# Nanobody design against a Microcella Activator of Hsp90 ATPase 1 family protein

Target sequence: MGPQSSLTDMTDVSPSGFRSVRDIAATPERVWEVLTTPSAFATWFGTDDASIDQRDTVMFELAGAEANGCSLTLSQTGGGLDADGYAQAAAGWAGFVDVIERLAAG

Starting nanobody, numbered sequentially like the target: QVQLQESGGGLVQPGGSLRLSCAASGSGIPYGQVGWYRQAPGKQREPVAISKIGGILIYAEPVKGRFTISRDNAQNKVYLQMNSLKPEDTAVYYCWLLNPEDDEPSWGQGTQVTVSS

This is the structural model for those sequences.
């Protein structure tokens, strides 16, 4: 079997937001650490000054998965963009999640 | 040094709701990561929910869809709305704050939540 990180990945985009799911080969506890440690956050997000449209909320939800992995659900909602805008946002966030995944692996 | 004071804990029946509050002294909450951890008897302290500046929210699996974190930067407070409470939510809930300039987080003293018939 190839890497497990892409087998259940999916993204759903609408005029009101996007929702993506990524399986990460690290425990939920390790992923939580990467999301919340200031130096890790600065690495995957860039700066702490997040310029998210103030009408939108970005949400991470973590769950345990097989092989001590983590199912990471990421969404951005609020209607501040349109469907094309949310498709572009989803692509940009996929890049951030790629970095999160690499940091979580260690 | 920021001081954190939780309130709103108590005894509630399964299916009930509680709203926890955390008041911070000083200038911490508008600038930092703020949120809630909990510790049940005999277990390690575990994360519940974090609010980061810029509208980013992070939730742990056990509370997904039932708990909502919010912050009031003007009043230097953070809240946890806890709905559909279950016996397994019984724990001491701790407010947690980490400012970017600090090496370590600040913790409150905790507030007991007990979900029991």
């Amino acid at each position: 079997m190839g890497p497990q990180s892409s087998l259940t990945d999916m993204t759903d985009v609408s005029p009101s937001g996007f929702r993506s799911v990524r399986d990460i080969a690290a425990t939920p506890e390790r992923v939580w650490e990467v999301l919340t440690t200031p130096s890790a956050f600065a690495t995957w997000f860039g700066t702490d000054d997040a310029s998210i449209d103030q009408r939108d909320t970005v949400m991470f939800e973590l769950a345990g998965a097989e092989a001590n992995g983590c199912s990471l659900t990421l969404s951005q909602t609020g209607g501040g963009l349109d469907a094309d805008g949310y498709a572009q946002a989803a692509a940009g966030w996929a890049g951030f999640v790629d970095v999160i995944e690499r940091l979580a692996a260690g | 040094q920021v001081q954190l004071q939780e309130s709103g804990g108590g005894l509630v029946q399964p299916g009930g709701s509680l709203r926890l509050s955390c008041a911070a002294s000083g200038s911490g909450i508008p600038y930092g990561q703020v949120g809630w951890y909990r510790q049940a008897p005999g277990k390690q302290r575990e994360p519940v929910a974090i609010s980061k500046i810029g509208g980013i929210l992070i939730y742990a699996e056990p509370v997904k869809g039932r708990f909502t974190i919010s912050r009031d930067n003007a009043q230097n407070k953070v809240y946890l709305q806890m709905n559909s409470l279950k016996p397994e939510d019984t724990a001491v809930y701790y407010c947690w704050l980490l400012n970017p300039e600090d090496d370590e987080p600040s913790w409150g003293q905790g507030t007991q939540v007990t979900v029991s018939s």

All structures here are computed, and the binding outcomes are predictions drawn from them rather than measurements.

## Trial 1: I53Y and I58Y

With I53Y and I58Y introduced, predicted affinity falls. The nanobody adopts a different pose. In CDR2, I58 had packed against target W32, L35 and F60, whereas Y58 meets T47 and A50. I53 had no stable contact, while Y53 reaches target G92 and F96. Neither mutation is kept.

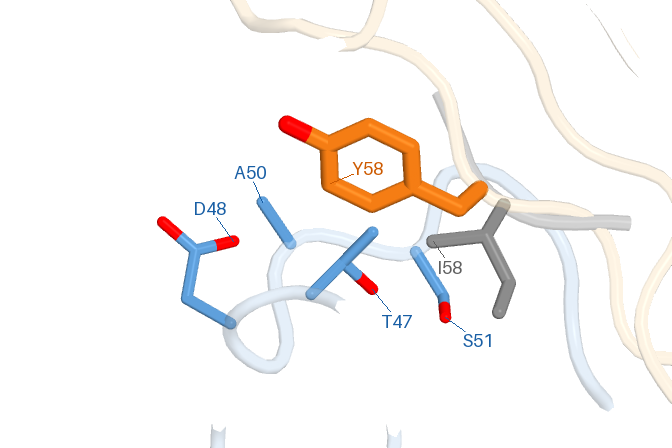
I58Y near target T47, D48, A50 and S51, with the old binder overlaid on the new pose, the old side chain gray, the new one orange and target residues blue. The close-ups each come from a single predicted structure, whose polar contacts are dashed; the text counts only contacts that most of the models share.

## Trial 2: Q33M, K52I and I53R

In the Q33M/K52I/I53R variant, modelled binding is stronger than in the starting design. In CDR1, M33 gives up glutamine's hydrogen bond to the target T36 backbone but packs on both T36 and F41. Binder I52 keeps lysine's contact with F41, and R53 adds a salt bridge to target D49. Nonpolar side chains plausibly suit the aromatic F41, though the credit cannot be divided. This becomes the current lead.

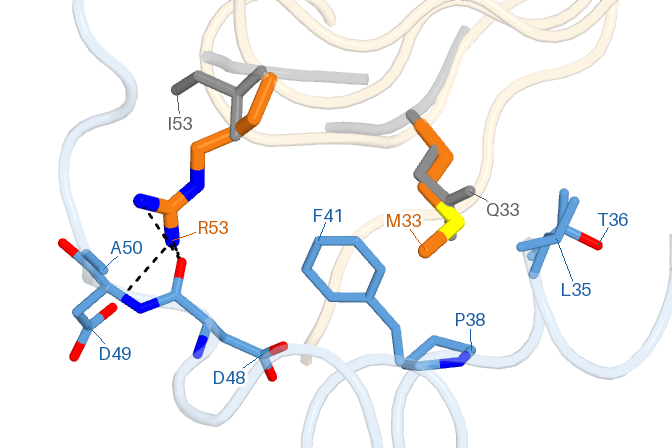
Q33M and I53R with target T36, F41 and D49.

## Trial 3: I56L and L57F

For I56L with L57F, the model expects binding to hold about level. In CDR2, L56 keeps target F41, I52 and F60, trading F45 and W93 for V58. F57, like leucine, rests on target T57 and pairs its backbone with V58 and F60, hydrogen bonds that need no particular side chain. The current lead stays.

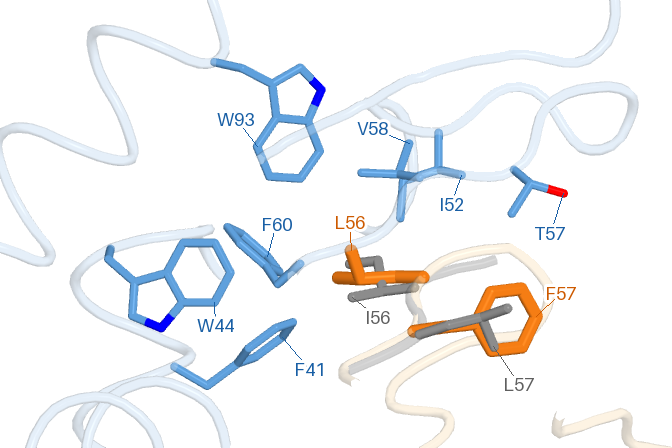
I56L and L57F with target F41, I52, T57, V58 and F60.

## Trial 4: L98R

The predicted outcome of L98R is improved engagement of the target. In CDR3, leucine touched only target P38. Arginine retains that contact and adds a salt bridge to E33 and hydrogen bonds to T37 and the T36 backbone. Its long, charged side chain appears well matched to this polar patch. L98R joins the current lead.

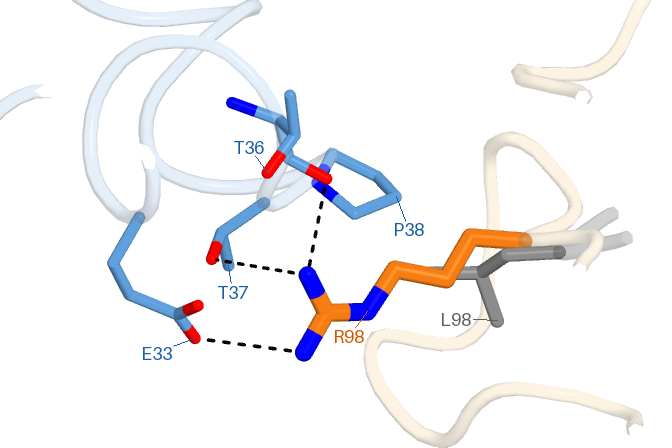
L98R with target E33, T36, T37 and P38.

## Trial 5: I52D and R53P

Under I52D and R53P, predicted affinity goes down sharply. Binder D52 still touches target F41, but sets a negative charge against a nonpolar ring. R53, which in the current lead lies on target F45, becomes a proline with no lasting contact, and binder G55 loses its backbone bond to target V58. Either the charge or a stiffened loop could be responsible. Both mutations are dropped.

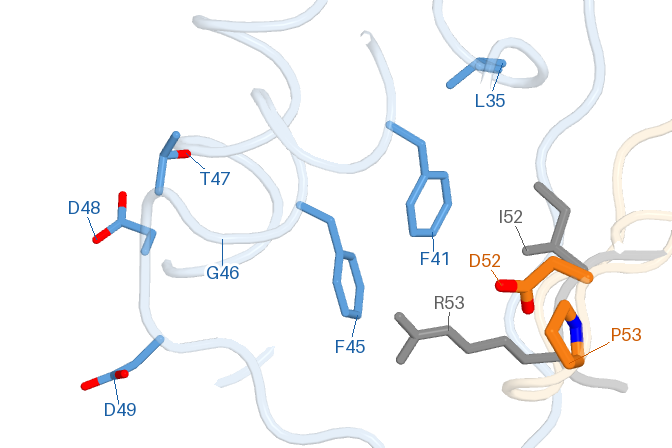
I52D and R53P with target F41, F45 and D49.

## Trial 6: I58Y

The model's verdict on I58Y alone is greatly impaired binding. Isoleucine sat against target W32, L35 and F60, whereas the tyrosine variant cannot be placed reliably on the target. A larger, hydroxyl-bearing ring probably fits this hydrophobic site badly, which may also explain the shifted pose in trial 1. I58 stays.

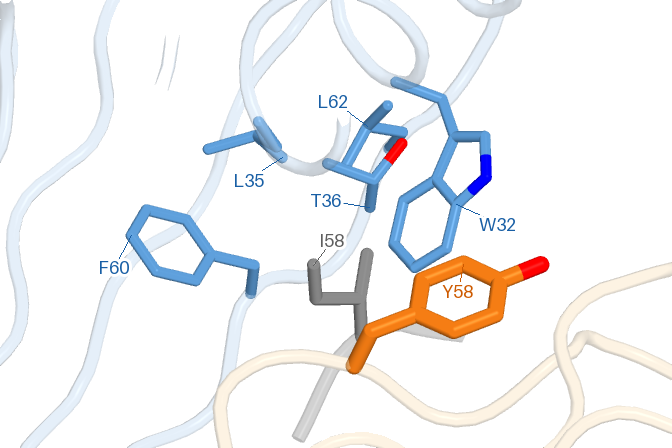
I58Y with target W32, L35 and F60.

## Trial 7: I50L and I56L

With I50L and I56L introduced, computed affinity falls. In CDR2, L50 preserves the contacts with target W32 and T36. L56 retains V58 and F60 but loses F41, F45 and target I52. That thinner packing may matter, although I56L was tolerated alongside L57F, so it cannot take the blame alone. Neither is adopted.

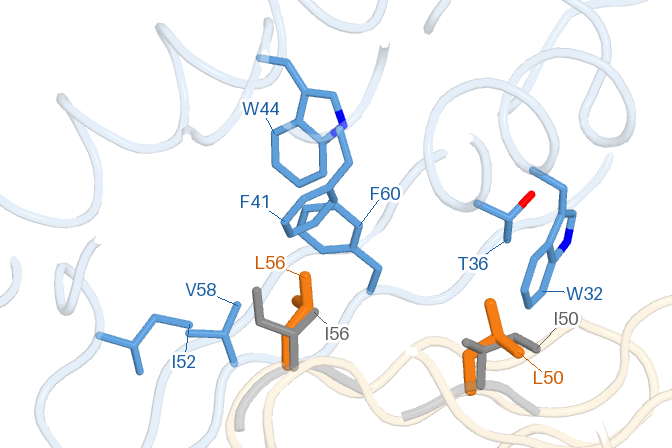
I50L and I56L with target W32, T36, F41, V58 and F60.

## Trial 8: I52L

In the I52L variant, predicted binding is about as strong as in the current lead. Leucine packs on target F41 just as isoleucine does, suggesting that this spot accepts either branching pattern. The current lead keeps I52.

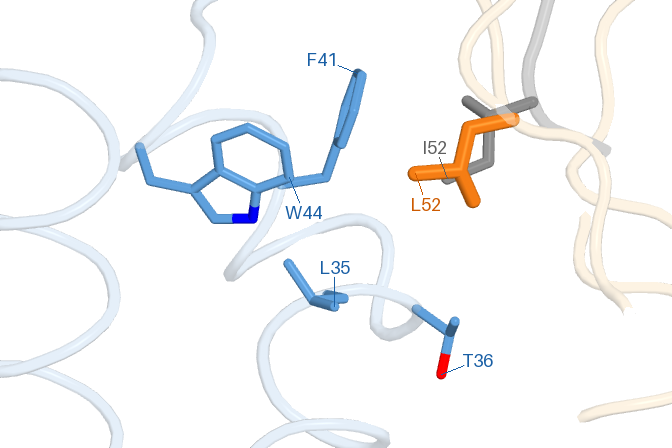
I52L with target L35, T36, F41 and W44.

## Trial 9: I56T

For I56T, the model expects binding to fall steeply. Isoleucine spans target F41, F45, I52, V58 and F60, but threonine reaches only V58 and F60. Shorter and more polar, it probably leaves this hydrophobic pocket underfilled. The mutation is discarded.

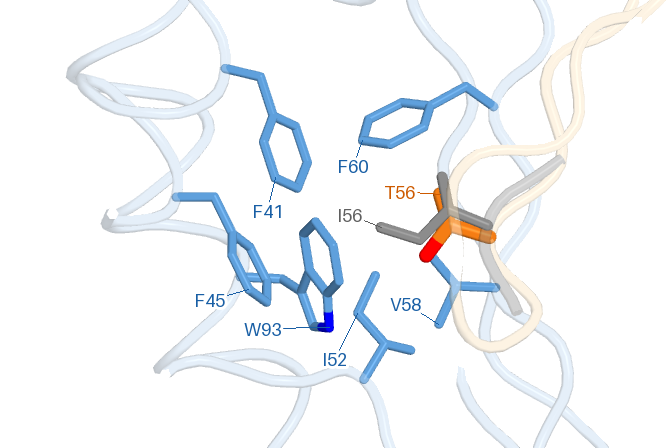
I56T with target F41, F45, I52, V58 and F60.

## Trial 10: I52M and Y59K

The predicted outcome of I52M with Y59K is a large loss of binding. Binder M52 still meets target F41. In CDR2, K59 keeps tyrosine's packing on target M59 and its backbone bond to F60. These unchanged contacts do not explain the drop, though elsewhere binder M33 loses target P38 and binder I50 loses T36. The current lead stands.

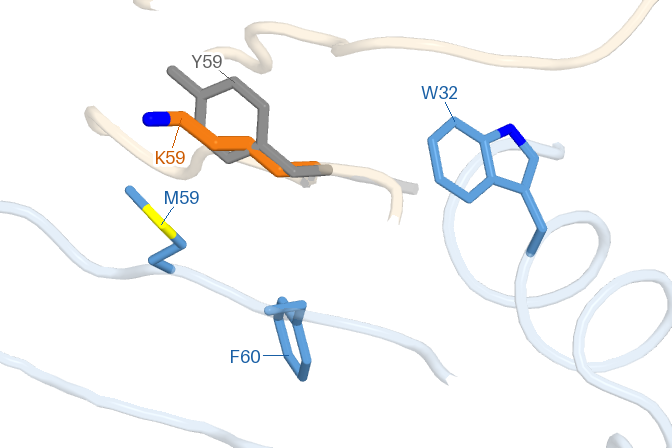
Y59K with target W32, M59 and F60.

## Trial 11: I56V

Under I56V, modelled affinity goes down sharply. Valine holds target V58 and F60 and touches W93, but lets go of F41, F45 and I52. Since valine is nonpolar and fares poorly like threonine, reach seems to matter here as well as hydrophobicity. I56 is retained.

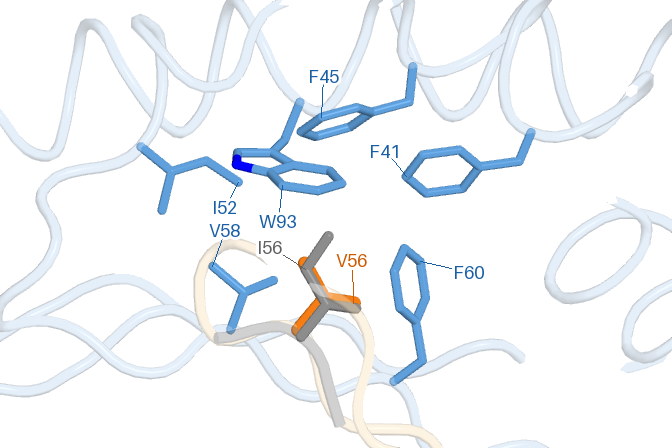
I56V with target F41, F45, I52, V58, F60 and W93.

## Trial 12: Y59K

For Y59K alone, the model reports impaired binding. Lysine again preserves the contacts with target M59 and F60, while binder I56 loses F41. An aromatic ring may cover the methionine better than a flexible, charged chain. The milder loss than in trial 10 suggests that I52M added a cost there. Y59 stays.

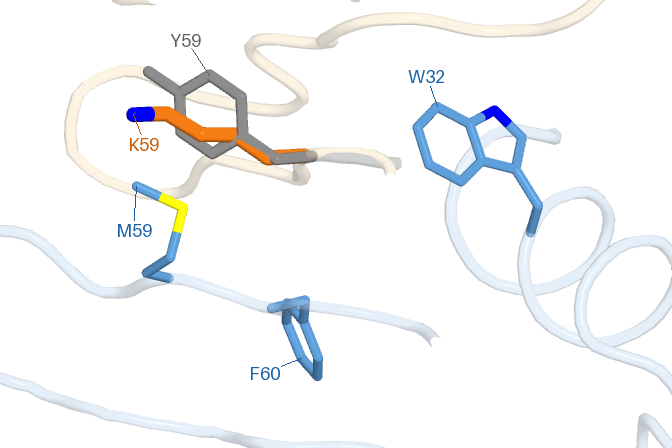
Y59K with target W32, M59 and F60.

## Trial 13: R53Y

With R53Y introduced, predicted affinity holds roughly steady. Arginine's packing on target F45 disappears, and tyrosine finds no consistent partner. That contact therefore seems to contribute little. The current lead keeps R53.

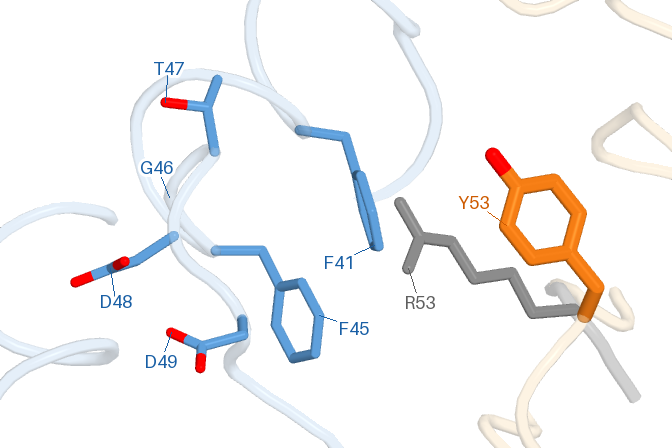
R53Y with target F45, G46, T47 and D49.

## Trial 14: I50T, I58W and N99L

In the I50T/I58W/N99L variant, modelled binding is weaker than in the current lead. T50 only grazes target W32 and T36, where isoleucine packed. W58 keeps W32 and F60 but swaps L35 for L62, and binder Y59 loses its backbone bond to F60. In CDR3, L99 just brushes target P38, as asparagine did. Lost packing at 50 and crowding at 58 are both plausible causes. None is carried forward.

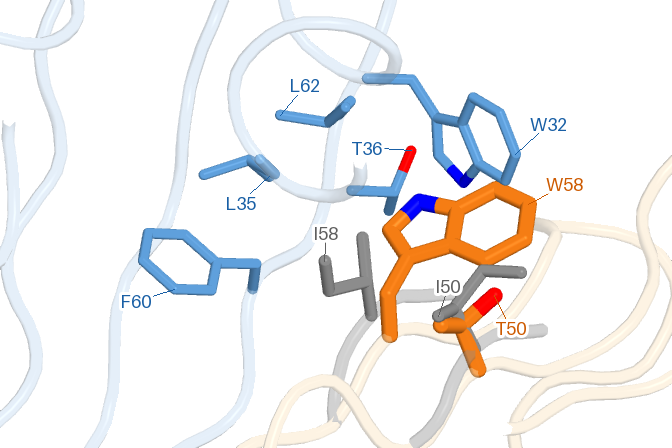
I50T and I58W with target W32, L35, T36, F60 and L62.

## Trial 15: G55D and L57F

For G55D with L57F, the model expects binding to rise. In CDR2, D55 keeps glycine's backbone bond to target V58, and F57 keeps leucine's contacts with T57, V58 and F60. Elsewhere, binder I58 gains target L62 and binder W96 gains T36. The mutated residues' own contacts do not explain the improvement, which may reflect a subtle reseating. Both enter the current lead.

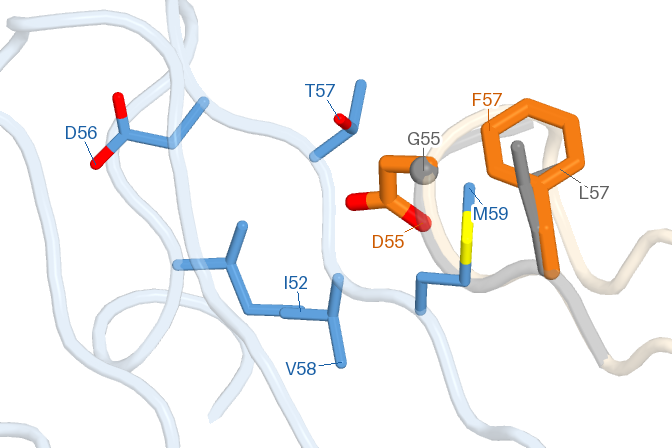
G55D and L57F with target D56, T57, V58 and M59.

## Trial 16: R53V and I58W

The predicted outcome of R53V with I58W is a severe loss of binding. R53 had touched target F45, and I58 had packed on W32, L35, F60 and L62, but the variant yields no trustworthy pose. Bulk at 58 is the likelier cause given trials 6 and 13, though neither mutation is tested alone. Both are dropped.

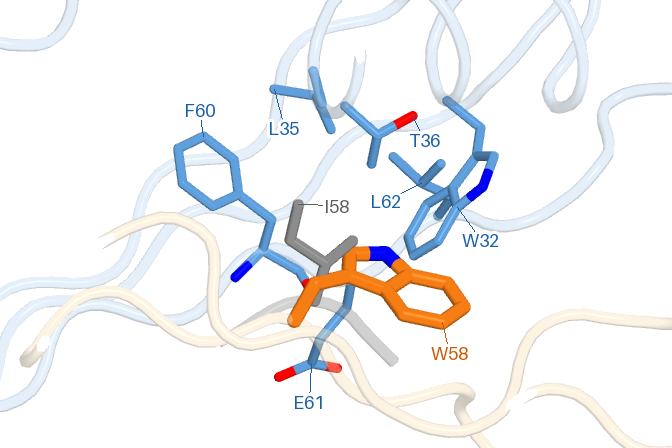
I58W with target W32, L35, F60 and L62.

## Final design

The best design is the one from trial 15, carrying Q33M, K52I, I53R, G55D, L57F and L98R. It is predicted to bind far better than the start, with a confidently modelled interface.

Final sequence: QVQLQESGGGLVQPGGSLRLSCAASGSGIPYGMVGWYRQAPGKQREPVAISIRGDIFIYAEPVKGRFTISRDNAQNKVYLQMNSLKPEDTAVYYCWLRNPEDDEPSWGQGTQVTVSS

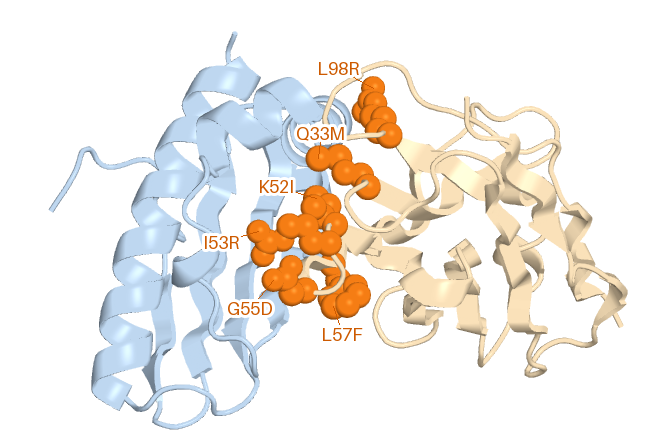
The final complex, with the target pale blue, the binder pale orange and side chains that differ from the start as orange spheres.

## What this target wants

The predictions favor a binder whose CDR2 and adjoining framework pair backbone to backbone with target V58, F60 and L62, anchored by two isoleucines. Binder I56 sits among target F41, F45, I52 and F60, while binder I58 lies against W32, L35, F60 and L62.

Around this core, they favor isoleucine or leucine at binder position 52 against target F41, tyrosine at 59 over M59, and arginine at 98 for E33, T36 and T37. Binder I50 is best left in place. M33 and the D55/F57 pair belong to improved designs, although their individual contributions are unresolved. Position 53 accepts arginine or tyrosine.

The predictions disfavor shorter side chains at binder position 56, large aromatics at 58 and lysine at 59. Aspartate or methionine at 52 and proline at 53 also warrant caution, though each was tried only in combination.